# Minibinder designs against a DUF1698 domain-containing protein

The target was a DUF1698 domain-containing protein from Pseudomonadota.

Target sequence: MSQWTSHGLPERMDGLSFVDVGCWEGDICAEAVARGAASVLGIDYCTSPDLERTLSTSSFDFIQLDLLSEKALQLPEFDIVHSAGVLYHVENPLSFLYRLRKLCRFGGSIYVETTVAIGPTQEPVMLFHPRDSFDANPSNWWSPNEPCLIAMIEEVGLLDIEVTSRPECPSETKDFTMSRICVRGRVANTPTSISQKMLPRRPSYMPIAAGKGSRRPGGQP

Starting binder: MRPRYALREFLDHPGVDPHSPLVQEIFRQHRRLEEAKRRGAPPEEIEAILARLRRLYAELRALM

Modelled complex:
Amino acid sequence: MSQWTSHGLPERMDGLSFVDVGCWEGDICAEAVARGAASVLGIDYCTSPDLERTLSTSSFDFIQLDLLSEKALQLPEFDIVHSAGVLYHVENPLSFLYRLRKLCRFGGSIYVETTVAIGPTQEPVMLFHPRDSFDANPSNWWSPNEPCLIAMIEEVGLLDIEVTSRPECPSETKDFTMSRICVRGRVANTPTSISQKMLPRRPSYMPIAAGKGSRRPGGQP
Amino acid sequence: MRPRYALREFLDHPGVDPHSPLVQEIFRQHRRLEEAKRRGAPPEEIEAILARLRRLYAELRALM
């Protein structure tokens, strides 16, 4: 089963725009092109010989960019936003999820694939991985459990959240086991579905009685 | 499978070249680890990859 299919991405991409954040060698981008995507962008922190090879044989664009940088705020929006293998490598995963949402058009969908902690609690918790304790990788910061991941995705304002790839549930254990998960969320079709904290005040029709000046007047999703 | 985002703090250090054989070998070993885990490889294979990664990161830290 391909990564595309296992993550629950659409069979056909005809007419849709696609971005892969953390595109690595670009295989997912090339697959989006092959499935008929109208435009495809790959984003990663650096290039590689494998990515250069994929770019030579497939018609997608690539930008070397950190999504958490200020330059990323200039990116256009896309119908489908995909990010695999990145969330646990950033110090602030909530900020990263907000940046993925910013890339997604109203009515679009976001796919997030990440490590997930499977363990003895259903409370939303996130493990911190000190030093190189997880996979000998000192840049592995976090592993949320599924309730925590879902709650964070809800917090950034995504709707209709579905787990598109779930690990097999191991037998009951007292310890956390790390596995992989992919989750899809949808951006509302119009801004009226966004929390009043996230909307600018509308001068012609809305002082909202409870929230005058208390909305996200300092920021937008 | 996506360690380049994972290494961004190291890759910003002026002594570290992301295209060097050392950094590319680290990326390769992380991909190898992910593939071995997906395949359900024996624990001794997993441990060997982890041991190699720790040695490679020790070399990387020496450049910083």

All structures here were computer models, and all effects on binding were predicted from them rather than measured.

## 1. R4E and R54H

In the starting binder, the first template, loop residue R4 lay against target W24, while R54 in helix 3 formed a salt bridge with target D132 and touched A136. Introducing R4E and R54H was predicted to weaken binding, so the template stayed.

The variant could not be placed reliably on the target. Losing two positive charges probably suited this acidic site poorly.

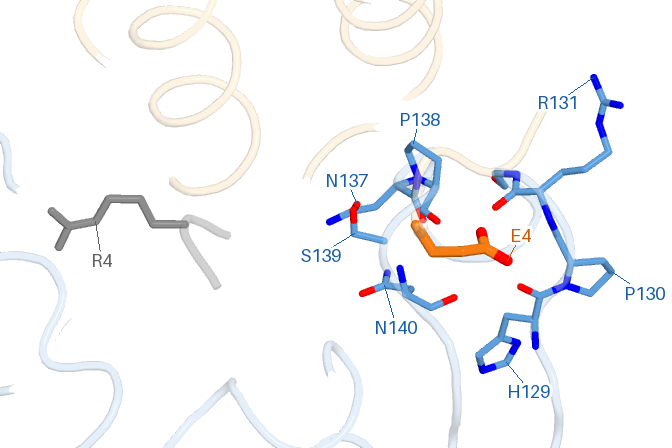
R4E overlaid on the template's pose near target D132 and N137 to N140, with the old side chain gray, the new one orange and target residues blue. Each close-up shows one of several predicted models, with close polar atoms joined by dashes; the text goes by what most predictions agree on, which may be fewer bonds.

## 2. R4G, H30V and L50Y

R4 touched target W24, H30 in helix 2 hydrogen-bonded to target N137, and L50 in helix 3 met target D135 and A136. Here R4G, H30V and L50Y lowered predicted binding and were dropped.

No dependable pose emerged. Valine cannot make histidine's side-chain hydrogen bond, and tyrosine may have been too bulky, but the swaps could not be separated.

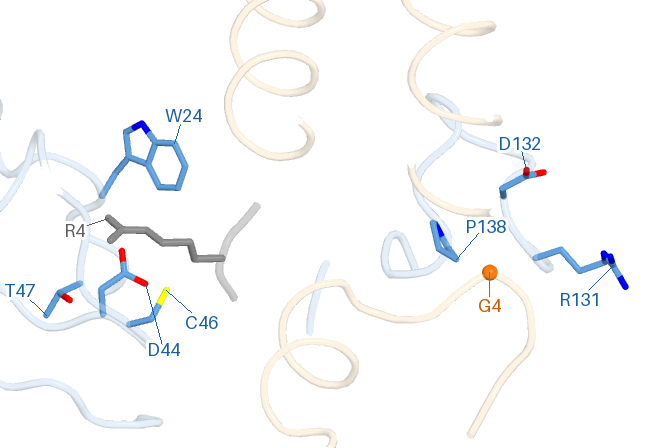
R4G overlaid on the template's pose, with target W24, D44, C46 and T47.

## 3. R4G and A6M

Along with R4, which lay on target W24, this design changed loop residue A6, which touched target H89 and made a backbone hydrogen bond to S139. With R4G and A6M in place, the binder was predicted to outperform the template, and it became the new one.

G4 grazed target G22, D44, G85 and V86, while M6 kept target H89 and reached N137. Glycine may have let the loop settle closer, with methionine filling the space alongside.

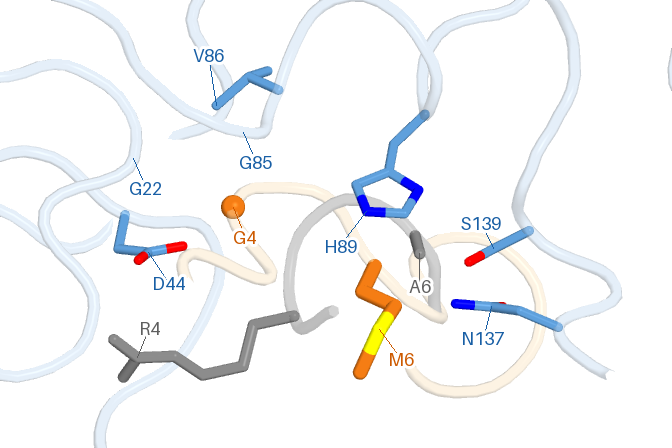
R4G and A6M, with the old binder overlaid on the new pose, among target G22, D44, V86, H89 and N137.

## 4. P3F

Loop residue P3 rested against target W24. The P3F variant was modelled as a tighter binder than the template and replaced it.

F3 met the same tryptophan, probably offering it a broader, aromatic surface. The gain came even though binder Y57 lost contact with target N137.

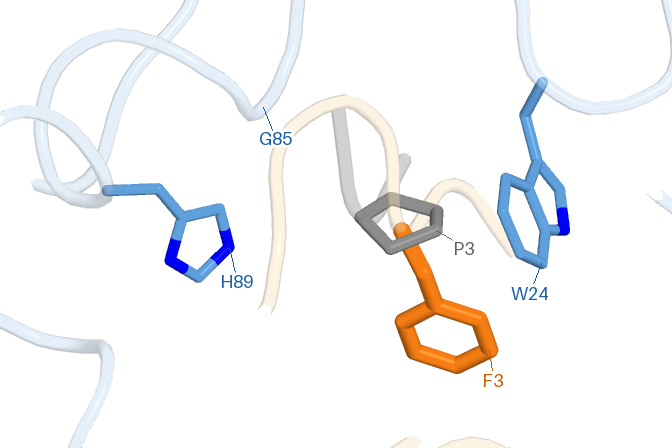
P3F beside target W24, G85 and H89.

## 5. Y5H and E9N

Loop residue Y5 sat among target V21, G22, D44, Y45, D66 and V86, hydrogen-bonding to D44 and the backbone of L65 and L67. E9 in helix 1 lay near the like-charged target E91. The Y5H and E9N variant was judged worse in predicted binding and was set aside.

H5 touched target Y45, V86 and V90 and hydrogen-bonded to D66, while N9 only brushed target P138, S139 and W141. Histidine's shorter reach lost tyrosine's bonds, which probably outweighed any relief of charge repulsion.

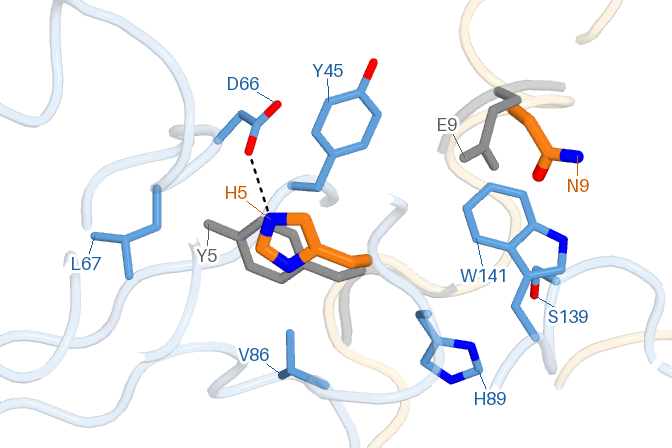
Y5H and E9N with target Y45, D66, L67, V86, S139 and W141.

## 6. L50A, L53H and R54Y

In helix 3, L50, L53 and R54 all touched target A136. L50 also met target D135, and R54 paired with target D132. The set L50A, L53H and R54Y was predicted to underperform the template by a wide margin and was discarded.

Its placement was uncertain. Removing the salt bridge and both leucines together probably left this helix little to hold.

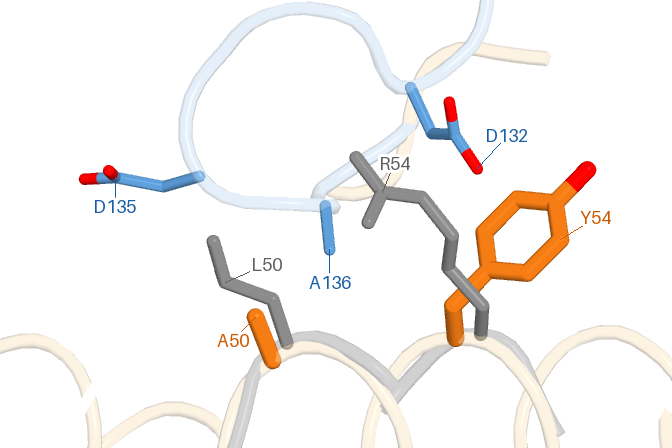
R54Y and L50A overlaid on the template's pose, with target D132, D135 and A136.

## 7. F27L

F27 in helix 2 lay against target W24. Introducing F27L was expected to weaken binding, and phenylalanine was retained.

L27 still touched the tryptophan, and binder E34 lost a like-charge approach to target D135. These contacts did not explain the decline, though leucine's shape may have fitted less well.

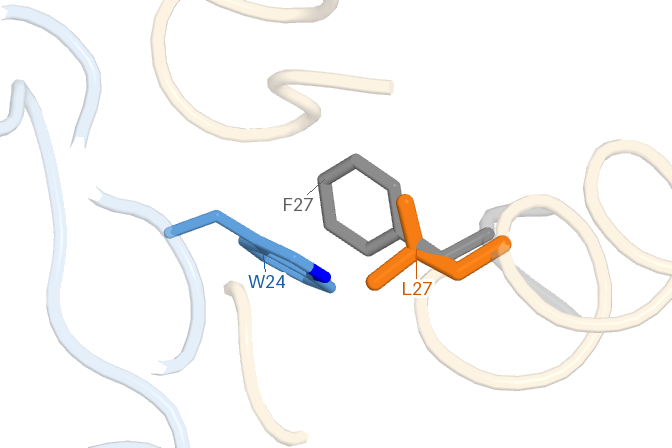
F27L next to target W24.

## 8. R2H and H30D

Loop residue R2 formed salt bridges with target D20 and D27, hydrogen-bonded to the G22 backbone and touched C23 and A84. H30 leaned on target N137. Here R2H and H30D sharply lowered predicted binding, leaving the template unchanged.

The model gave no trustworthy pose. Histidine is shorter than arginine and mostly neutral, so it probably could not hold the target's aspartates, while D30 added negative charge to an already acidic interface.

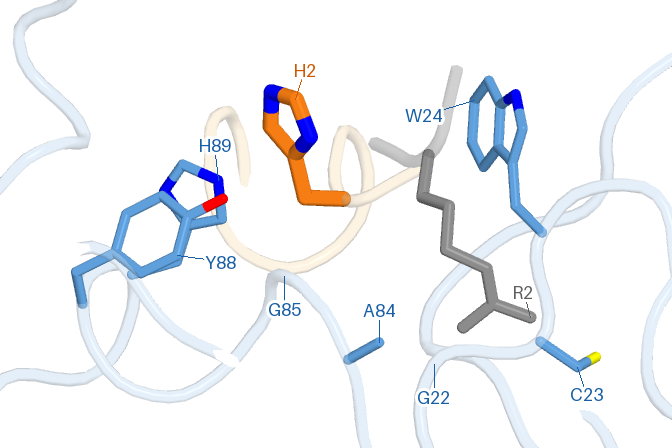
R2H overlaid on the template's pose, with target G22, C23, W24 and A84.

## 9. Y5I, D12W and Y57M

Y5 filled the pocket around target D44, D66 and V86, D12 in helix 1 hydrogen-bonded to target Y45, and Y57 in helix 3 covered target P138. With Y5I, D12W and Y57M in place, the binder fell far below the template in the predictions and was dropped.

It had no well-defined position on the target. Losing Y5's ring and hydroxyl was a plausible cause, although all three swaps altered existing contacts.

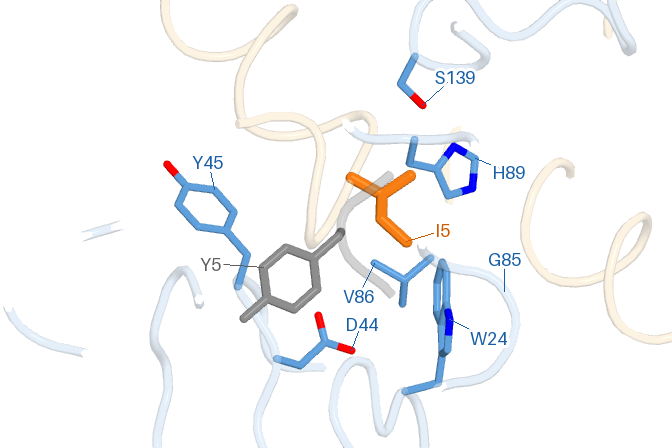
Y5I with target D44, Y45, G85, V86 and H89.

## 10. F10L and L50H

F10 in helix 1 lay on target P138, and L50 touched target D135 and A136. The F10L and L50H variant was modelled as a much looser binder and was not kept.

Its binding mode remained unresolved. Aromatic rings stack well on proline, so losing F10 may have mattered, as may putting a ring at position 50.

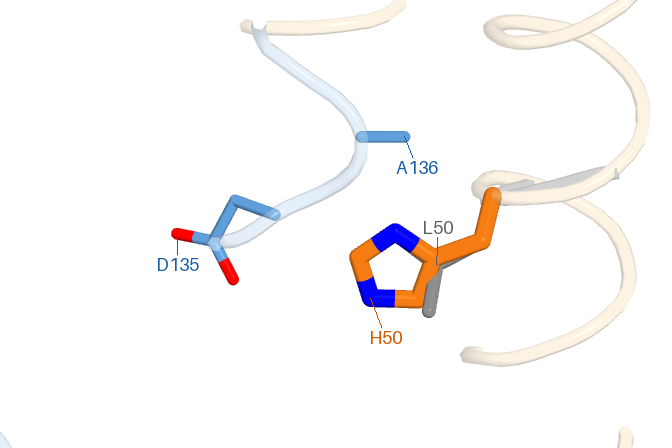
L50H overlaid on the template's pose, beside target D135 and A136.

## 11. G4F and E9P

G4 lightly touched target G22, W24, D44, G85, V86 and H89, and E9 sat near target E91. Predicted binding of the G4F and E9P variant was judged worse, and the template stood.

Neither new residue kept a consistent contact with the target. Phenylalanine may have been too large for the close approach that glycine allowed.

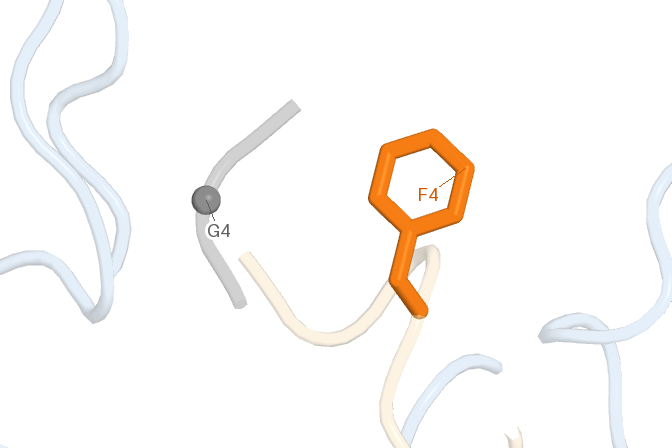
G4F, with the old binder overlaid on the new pose and no target residue near enough to draw.

## 12. R2A and Y57G

R2 bridged target D20 and D27, and Y57 rested on target P138. The pair R2A and Y57G was predicted to underperform the template and went no further.

A2 touched target G22 and V86 but could form no salt bridges, and G57 had no lasting contact. Binder M1 and R31 gained target W24 as F27 lost it, and binder L50 and L53 left target A136. Removing two long side chains apparently shifted the binder.

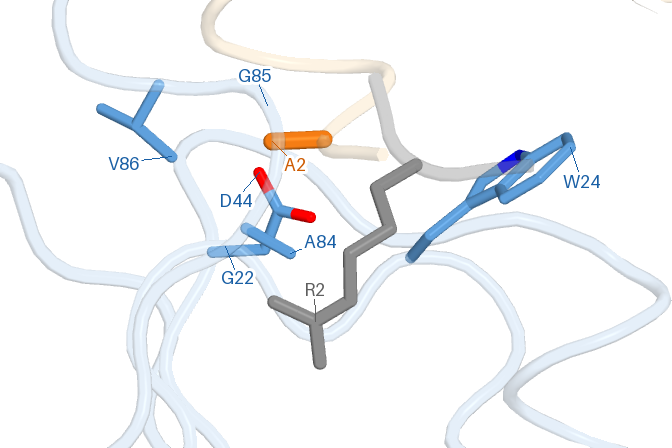
R2A, with the old binder overlaid on the new pose, near target G22, W24, A84 and V86.

## 13. E9P and L50K

E9 lay close to the like-charged target E91, and L50 met target D135 and A136. Introducing E9P and L50K was predicted to improve binding, and this design became the template.

P9 nestled against target S139 and W141, and K50 kept target A136. Binder Y5 traded target G22 for H89, and binder K37 gained packing with target D135. Both swaps made the binder less negative or more positive, which probably suited the acidic surface. The result also pointed to G4F as the likelier liability in design 11.

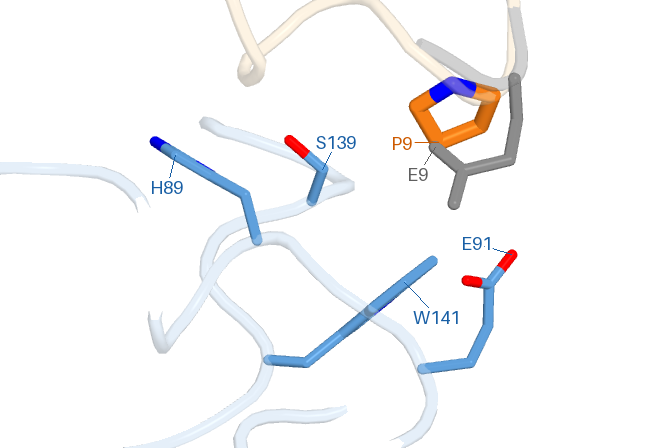
E9P with target H89, E91, S139 and W141.

## 14. P42S and Y57F

Loop residue P42 had no regular target contact, and Y57 covered target P138. Here P42S and Y57F lowered predicted binding, and neither was carried forward.

S42 stayed clear of the target and F57 still met P138. Binder H19 lost its hydrogen bond to target T47, and binder K37 its packing with target D135. A missing hydroxyl or a floppier loop could have been responsible, but the contacts did not settle which.

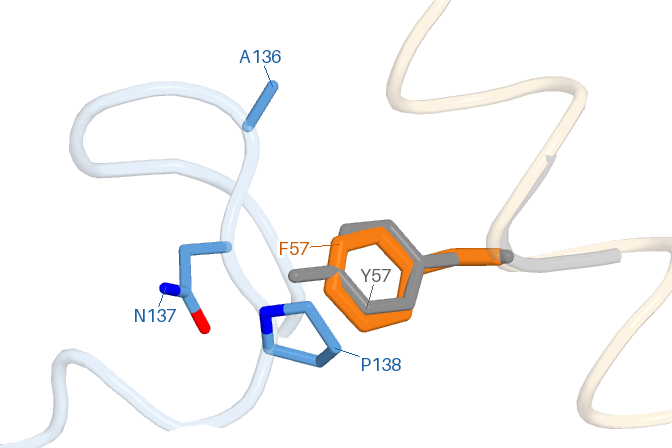
Y57F beside target A136, N137 and P138.

## 15. F27I, R61F and A62E

F27 lay against target W24. In helix 3, R61 just grazed target P138, and A62 made no sustained target contact. With F27I, R61F and A62E in place, the binder was predicted to outperform the template and took over that role.

I27 kept target W24, F61 settled onto target P138, and E62 stayed off the interface. Binder Y5, F10 and P18 gained target G22, S139 and C46, respectively. Another ring on the target's proline was a plausible benefit, especially as leucine at 27 had not helped, but no swap was tested alone.

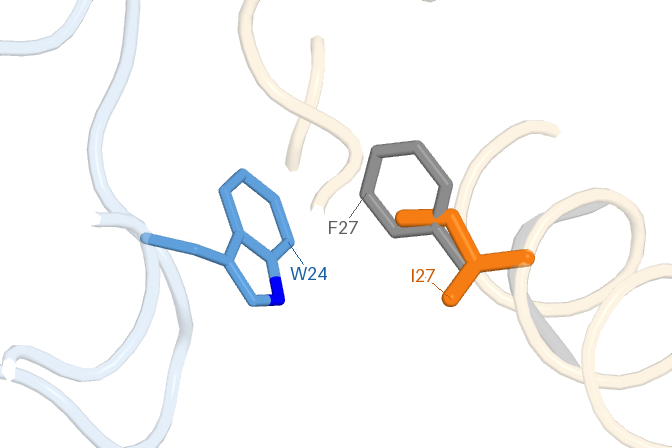
F27I next to target W24.

## 16. M6I and H30L

M6 touched target H89 and N137 and made a backbone hydrogen bond to S139, while H30 also met target N137. The M6I and H30L variant was modelled as a far looser binder and was dropped.

I6 kept target H89 and S139, but neither new residue held N137. Binder F10, P18 and H19 lost target S139, C46 and T47, respectively. Binder K50 gained a salt bridge to target D135, which evidently did not make up for these losses.

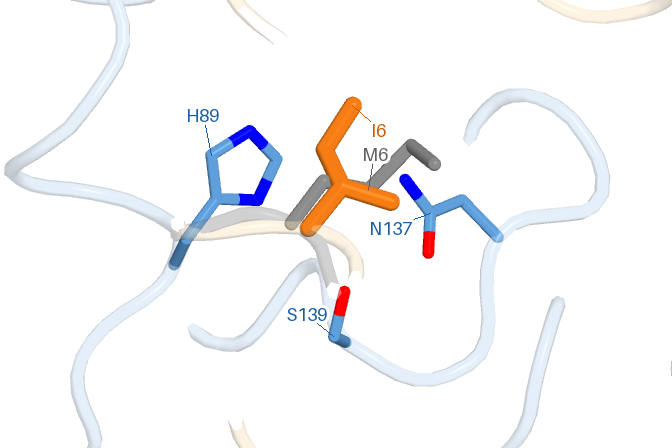
M6I with target H89, N137 and S139.

## What the target wanted

Design 15 was the best overall, with a confidently modelled interface and far better predicted binding than the start. It carried P3F, R4G, A6M, E9P, F27I, L50K, R61F and A62E.

Final binder: MRFGYMLRPFLDHPGVDPHSPLVQEIIRQHRRLEEAKRRGAPPEEIEAIKARLRRLYAELFELM

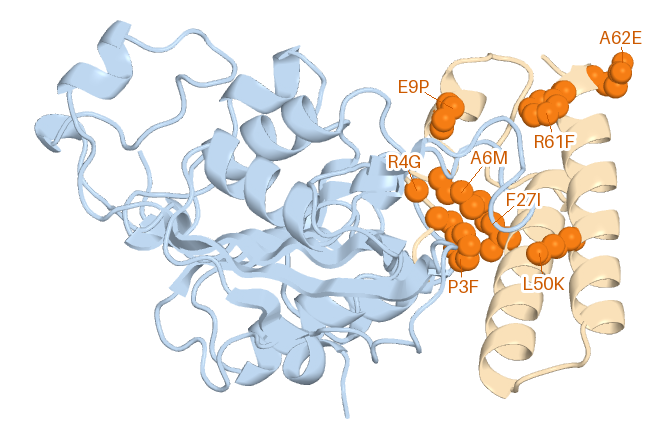
The final complex, with the target pale blue, the binder pale orange and side chains that differ from the start as orange spheres.

The predictions favored a closely fitted N-terminal loop on the binder: arginine at 2 for target D20 and D27, phenylalanine at 3 for target W24, glycine at 4, tyrosine at 5 to fill the pocket by target D66, L67 and V86, and methionine at 6 to span target H89 and N137.

Along the helices, they favored proline at 9 against target W141, histidine at 30 beside target N137, and aromatic rings at 10, 57 and 61 around target P138. Position 27 offered a hydrophobic side chain to target W24, though leucine did worse than phenylalanine. Binder R8, R31, K37 and R54 supplied positive charges for target D66 and E91, E25, D135 and D132, respectively.

Designs fared worse in the predictions when they replaced R2, Y5, H30, R54 or Y57, or put a ring at 4 or 50. Those swaps always came with others, so they marked changes to be wary of rather than established individual effects.